The starting design, a 68-residue minibinder, lay with its first two helices and neighbouring loops against a largely helical surface of ribosomal RNA large subunit methyltransferase H from Desulfobulbaceae. Nothing was assayed; all structures and effects on binding were predicted by a model.

Target sequence: MKLLIPLLGKTKESFLDSAIREYTIRLNRFLTVELPVLREQRRRKTTDEAIRAAEAVQLLEQATTANFCIALDPKGISVTSEELAGMLNRWRHQGLGLICFFIGGYSGLHSSVLHRADQILSLSHLTFTHEMTRMILLEQLYRACTIIAGHNYHK

Starting binder sequence: MDFAEALASTFPILDEKAGDQMVSWIIGQSAKGELDLEAILATFQRRFPTDRHIKKLEEGLAAIRAAS

Co-folded model of the target and the binder:
Amino acid sequence: MKLLIPLLGKTKESFLDSAIREYTIRLNRFLTVELPVLREQRRRKTTDEAIRAAEAVQLLEQATTANFCIALDPKGISVTSEELAGMLNRWRHQGLGLICFFIGGYSGLHSSVLHRADQILSLSHLTFTHEMTRMILLEQLYRACTIIAGHNYHK
Amino acid sequence: MDFAEALASTFPILDEKAGDQMVSWIIGQSAKGELDLEAILATFQRRFPTDRHIKKLEEGLAAIRAAS
């Protein structure tokens, strides 16, 4: 099973980039995780809606062969760490080859991405920066893997 | 999801420079009302009671309270 987590632009905050790299290494001990960095859209000469639409094209192209797509959105379903572990375990037992996570850019996700998603999850009802969302998703996925494996990280 | 626990779990995987940057970022976001520094500080105090950043987090919370 492979997780695909496209990033809209590089992670600019260096402590977040460091954390993302470390969690990616740790996650790859359990399953294949890829974080392709997509070209960042210019914000200064266009509207937020036009930016979201252009970002949606990039994200949806990455998900062309995905067996299951998850969008991260504040209005999505909140899950516990144990419930996320259950989801990962079910996807593995179902033999799903590719799971794609959609993380919005600065302006959030376009409605076309939300409609494409098979499930919409909320990491928090609070607004996070898109770069913090990247780190939190990876930490939560790592925590879920440690729950499945019976490791002491989640106590 | 416990966000304070996620931050606290991330802190020890960072090197000293990245850890300093994380703590400064937490205080800055909390000053904008985007994070709950009181909850984060309580979690860091429990997990890292002797860490030098505890004083910095406490000072940040005090400064935020004084400005409100």

At the binder's N terminus, M1 rested on target L123 and Q140, and F3 on a hydrophobic patch of target F128, M132 and I136. Along helix 1, binder S9 and T10 hydrogen-bonded to target R143 and Y23, respectively, while I13 lay against target E22, Y23 and R26. Binder loop residue L14 joined A18, Q21, M22 and W25 of helix 2 around target F15. This design served as the first lead.

Applied to this binder, I13M, A18L and Q29L were predicted to be neutral for binding. Binder M13 kept the isoleucine's partners, L18 added target S14, and L29 reached target M132. Losses elsewhere may have offset these gains, as binder L14 left target S18 and A19, and binder Q21 left target F15. The changes were not kept.

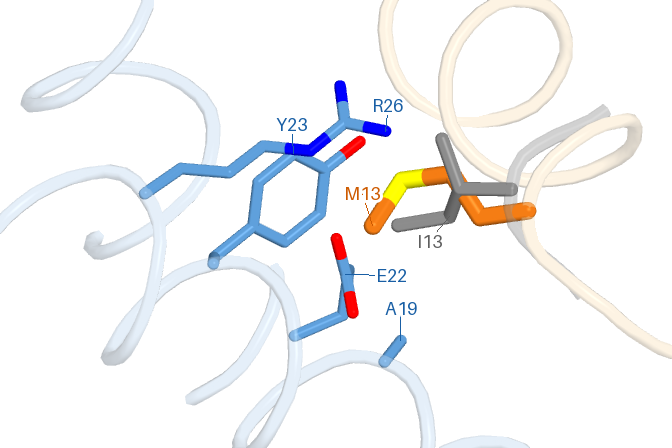
I13M beside target E22, Y23 and R26, with the old side chain gray, the new one orange and target residues blue. Dashes in these pictures mark polar contacts in a single prediction; the text goes by what most predictions agree on, which may be fewer bonds.

In the predictions, I13M with L14R appeared to compromise binding severely. Neither position held a steady contact, and binder T10 lost its hydrogen bond to target Y23. Since I13M had been tolerated in the previous design, the likelier cause was a charged arginine where leucine had covered target F15, S18 and A19.

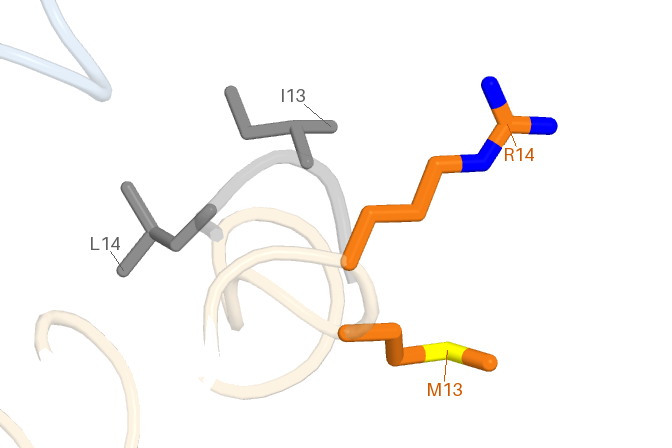
I13M and L14R, with the old binder laid onto the new pose and no target residue near enough to draw.

For modelled binding, F3W with I13Y was detrimental. Binder Y13 retained the same partners, but W3 exchanged target M132 and I136 for L126 while staying on F128. The larger indole may have fitted the hydrophobic patch poorly, although the two changes were not separated.

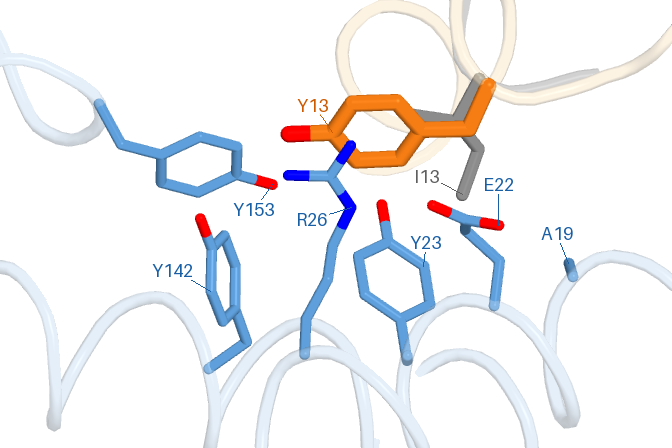
I13Y among target E22, Y23, R26 and Y153.

Together, M1N, Q29H and E34V were predicted to leave binding about the same, and the lead stood. Polar N1 gave up the methionine's contacts with target L123 and Q140, H29 made no steady contact, and loop position 34 stayed peripheral. Binder W25 gained target E13, perhaps in compensation.

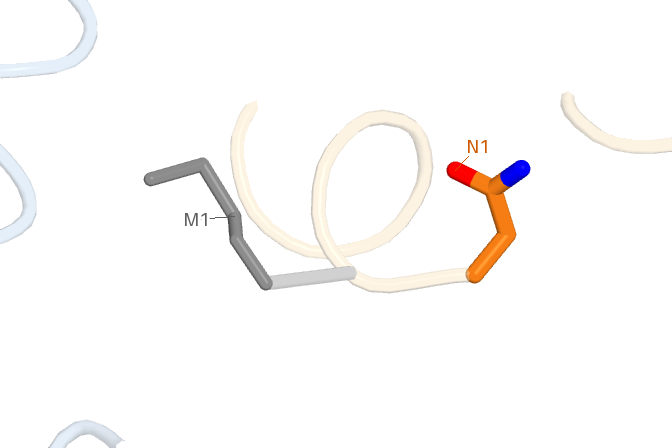
M1N, with the old binder laid onto the new pose and no target residue within drawing range.

By computation, M1R, L14S and M22I appeared to weaken binding greatly. The binder could no longer be placed reliably, so no new contacts could be read. All three original side chains had provided hydrophobic packing, L14 and M22 against target F15, and a charged or small polar replacement would plausibly supply less.

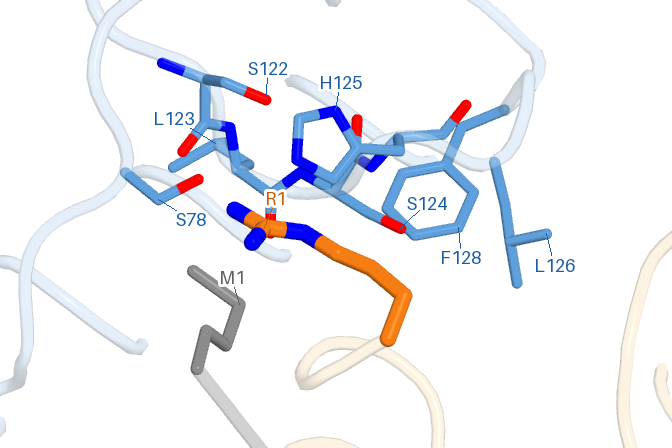
M1R near target L123, S124 and F128, with the variant laid onto the earlier pose.

For predicted binding, M1F, T10A and Q21E were neutral, and the design was not retained. Binder F1 took over the methionine's contacts, and E21 kept the hydrogen bond to target S14 but left F15. Binder A10 still sat against target Y23 and M135 and bonded to Y23 through its backbone, suggesting that a small residue could serve without the hydroxyl.

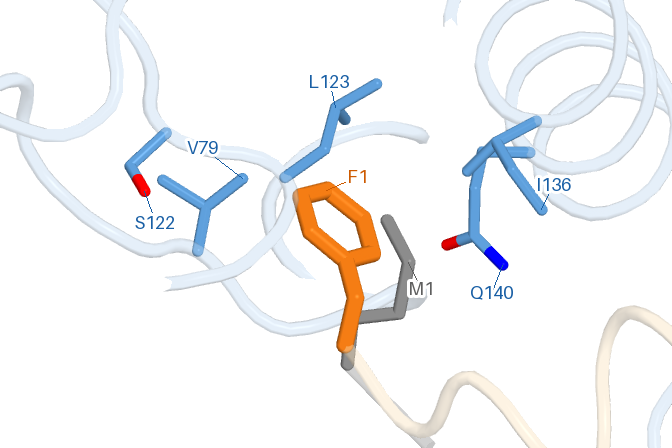
M1F beside target V79, L123 and Q140.

Introducing S9W, M22Y and W25I was predicted to be highly detrimental to binding. No dependable pose emerged. Tryptophan removed the hydroxyl that had bonded to target R143, and the other changes reshaped the surface facing target F15, but their shares of the loss were unknown.

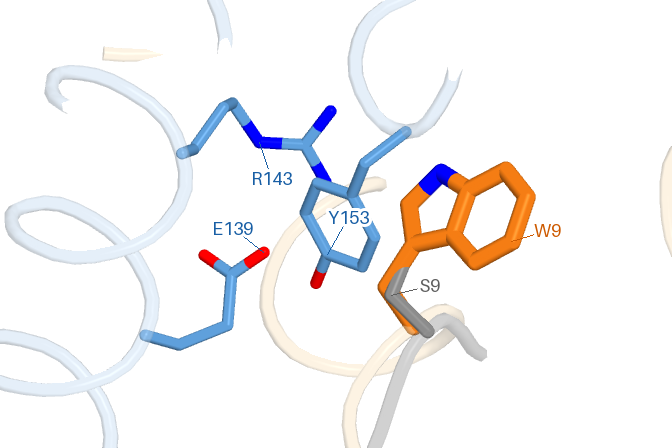
S9W near target E139, R143 and Y153.

In the model, D15L with Q21E appeared to impair binding sharply. Binder loop position 15 had no steady contact before or after, and E21 still bonded to target S14. Elsewhere, binder T10 lost its bond to target Y23, and binder R47 approached the like-charged target R143. Given the earlier tolerance of Q21E, an indirect effect of D15L on the loop was plausible.

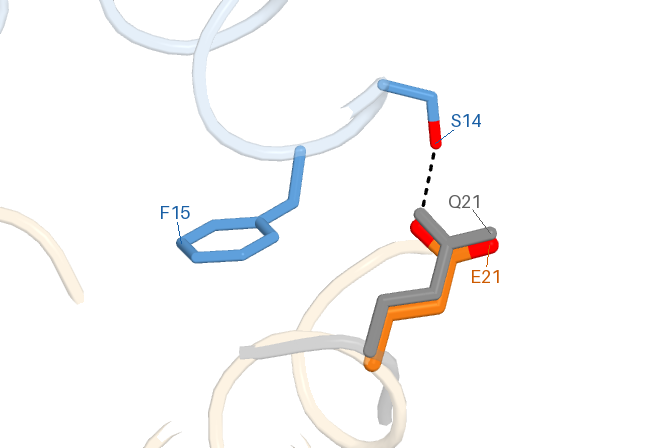
Q21E beside target S14 and F15.

For expected binding, F3Y, S9D and L14Y were strongly detrimental. The pose was too uncertain for contacts to explain the result. The design had put polar-tipped rings at two hydrophobic positions and a charge in place of the serine facing target R143.

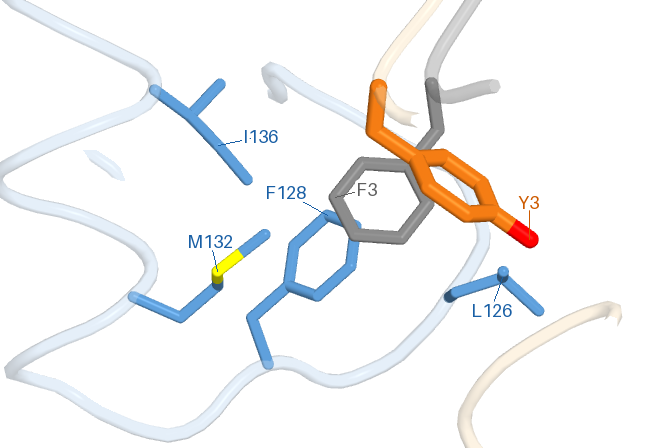
F3Y near target F128, M132 and I136.

Applied to helix 1, S9W and T10M were predicted to reduce binding greatly. Binder W9 lay against target R143, Y153 and H154, and M10 reached target F15, L16 and A19. However, the side-chain hydrogen bonds to target R143 and Y23 gave way to backbone bonds to Y23. Bulk seemed a poor substitute for the close polar fit.

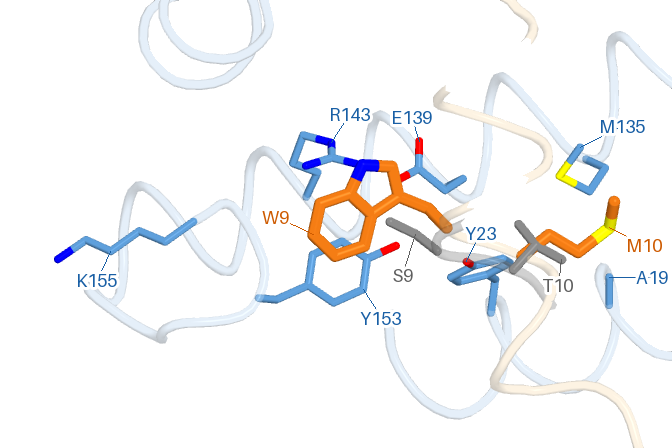
T10M and S9W among target Y23, M135, R143 and Y153.

According to the predictions, M1I, Q21E and E34Q appeared to boost binding. Binder I1 kept target L123 and Q140 and added a backbone-to-backbone hydrogen bond with target V79. Binder E21 retained target F15 but lost the S14 bond, and Q34 only grazed target T127. The branched isoleucine may have steadied the terminus, though its effect was not isolated. This design became the current lead.

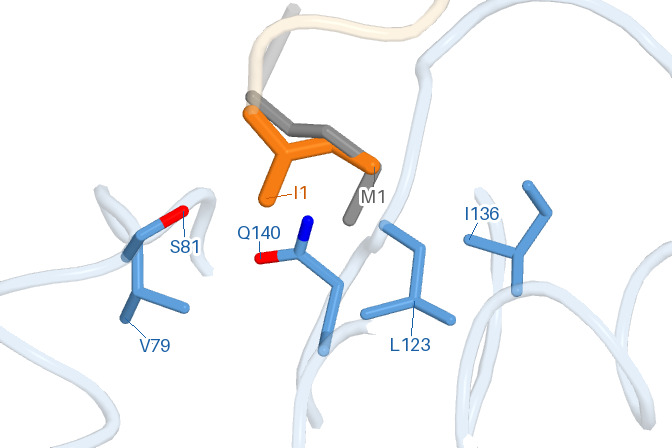
M1I beside target V79, L123 and Q140.

For computed binding, A18F, W25M and Q34Y were neutral against the current lead, which was retained. Binder F18 spread onto target S14 and S18, Y34 settled on target T127, and M25 preserved contact with target F15 and M132. Binder L14 lost target F15, possibly cancelling the benefit of the added packing.

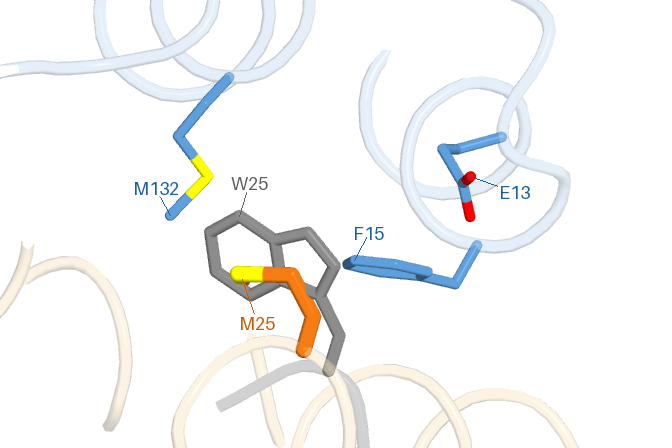
W25M near target E13, F15 and M132.

The combination of A6S, S9I and T10L was predicted to be very harmful to binding. Binder S6 gained hydrogen bonds to target E139 and Q140, but I9 lost the bond to target R143 and L10 the bond to target Y23. Larger nonpolar residues again seemed ill suited to this part of helix 1.

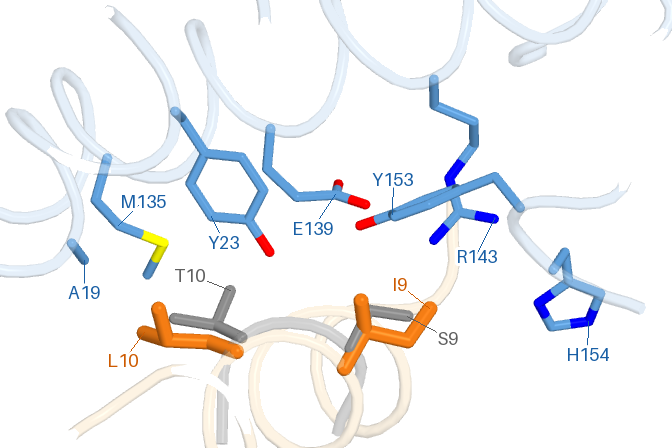
T10L and S9I among target Y23, M135, E139 and R143.

As modelled, F3I with A18L appeared to strengthen binding. Binder I3 kept target F128 and I136 and exchanged M132 for S124, suggesting that a compact aliphatic group suited the patch. Binder L18 added target S14, with the same nearby losses as in the neutral design that first carried A18L. That comparison hinted at F3I as the contributor without isolating it. Both changes entered the current lead.

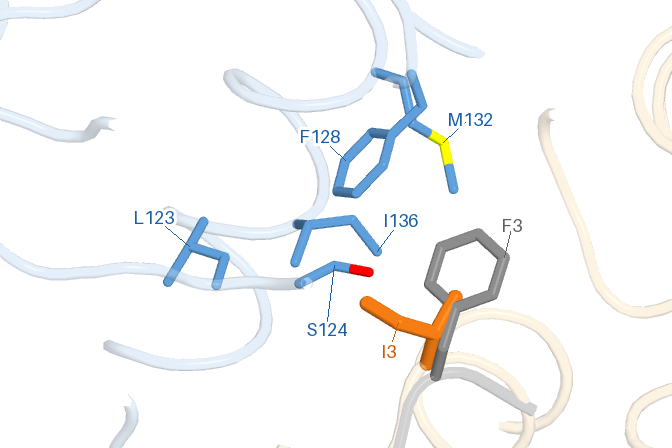
F3I beside target S124, F128, M132 and I136.

For predicted binding, D2E, T10Y and E21F were severely detrimental. The model found no reliable placement. Binder positions 2 and 21 had made little or no contact in the current lead, so the simplest inference was that tyrosine crowded the threonine's site against target Y23 and M135.

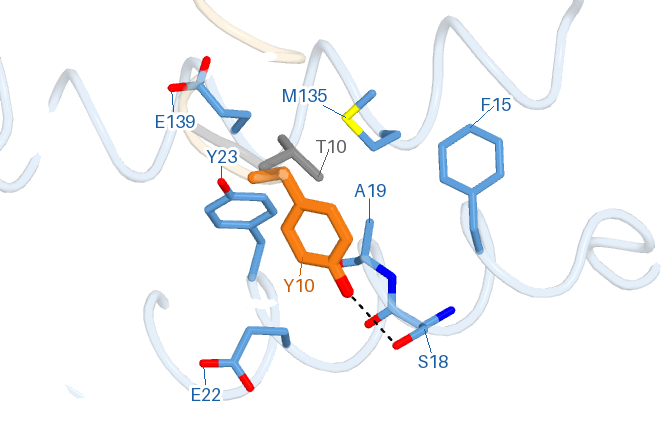
T10Y among target A19, Y23, M135 and E139.

Applied to the current lead, I1M, S9I and W25Y were predicted to weaken binding greatly. An uncertain pose left the cause open. As with the earlier replacements of binder S9, the hydroxyl that had engaged target R143 was gone.

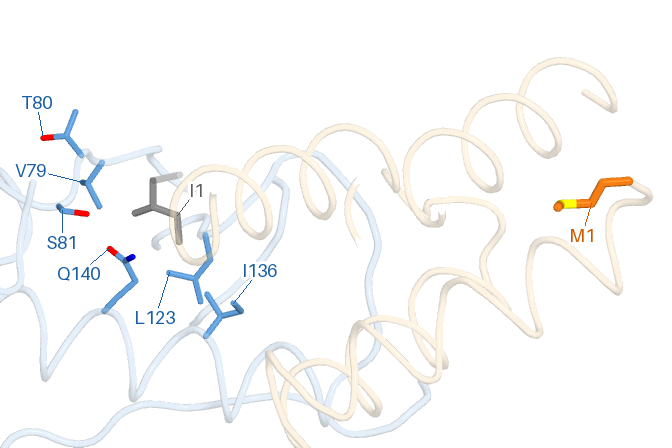
I1M near target V79, L123 and Q140, with the variant laid onto the earlier pose.

In the computed comparison, I1M, L35F and D36I appeared to compromise binding. In the binder loop after helix 2, F35 gained packing against target F128 and M132, while I36 had no steady partner. Binder M1 added target I136 but lost the backbone bond to target V79, consistent with isoleucine positioning the terminus better.

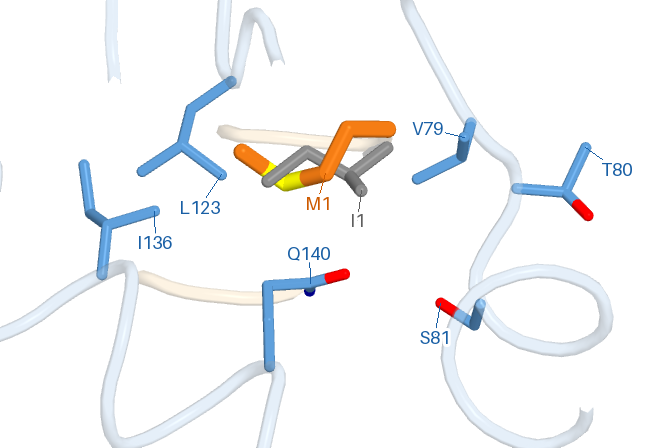
I1M beside target V79, L123, I136 and Q140.

For modelled binding, E5N, A6E and Q34I were strongly detrimental. Binder positions 5 and 34 remained marginal, but E6 placed a negative charge beside target E139. Repulsion may have shifted helix 1, since binder I1 lost its bond to target V79, I3 left target I136, and L7 left target M132.

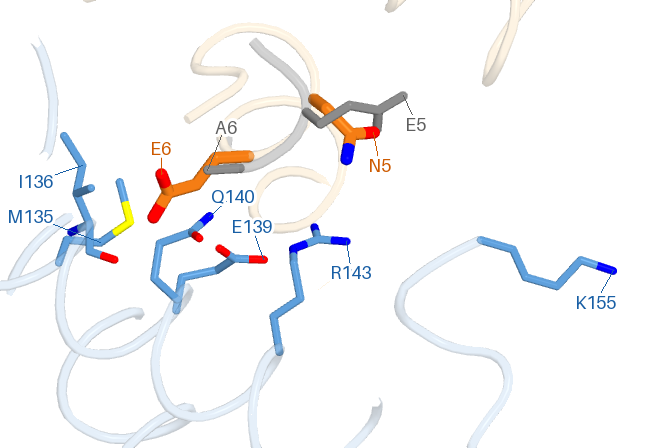
A6E and E5N near target I136, E139 and R143.

Made together in helix 2, L18K, G19K and W25S were predicted to benefit binding. The long side chain of binder K18 kept target S14 and F15 and added S18, whereas K19 made no steady contact and may have favored the helix more than glycine did. Binder S25 kept only target F15, giving up E13 and M132. Binder E21 and Q29 gained hydrogen bonds to the backbones of target F15 and T129, respectively, perhaps because the smaller residue let the helix settle closer. All three changes were kept, with none separately accountable for the gain.

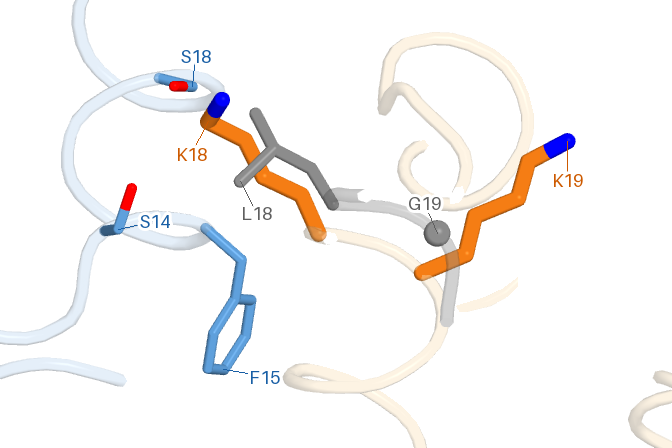
L18K and G19K beside target S14, F15 and S18.

This design was the best overall, with a confidently modelled interface and far better predicted binding than the start. It carried M1I, F3I, A18K, G19K, Q21E, W25S and E34Q.

Final binder sequence: IDIAEALASTFPILDEKKKDEMVSSIIGQSAKGQLDLEAILATFQRRFPTDRHIKKLEEGLAAIRAAS

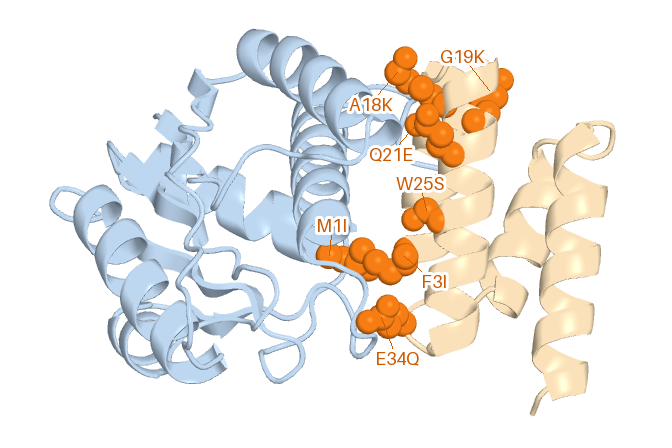
The final complex, with the target pale blue, the binder pale orange and side chains that differ from the start as orange spheres.

Taken together, the predictions favored branched aliphatic residues at binder positions 1 and 3, against target L123, F128 and I136, with a backbone bond to target V79. On helix 1 they favored small residues: alanine at 6 beside target E139, serine at 9 for target R143, and threonine at 10 for target Y23, although alanine was tolerated there. Binder I13 supplied adjacent nonpolar packing. Around target F15, the preferred binder combined hydrophobic L14 and M22 with a long side chain at 18 and a hydrogen-bond acceptor at 21, and needed no aromatic ring at 25. Binder Q29 and Q34 added bonds to the backbone of the target loop from T127 to T129. Because changes came in groups, these preferences remained inferences, as did the features to avoid: bulk at binder positions 9 and 10, an acid facing target E139, and replacement of binder L14 or D15.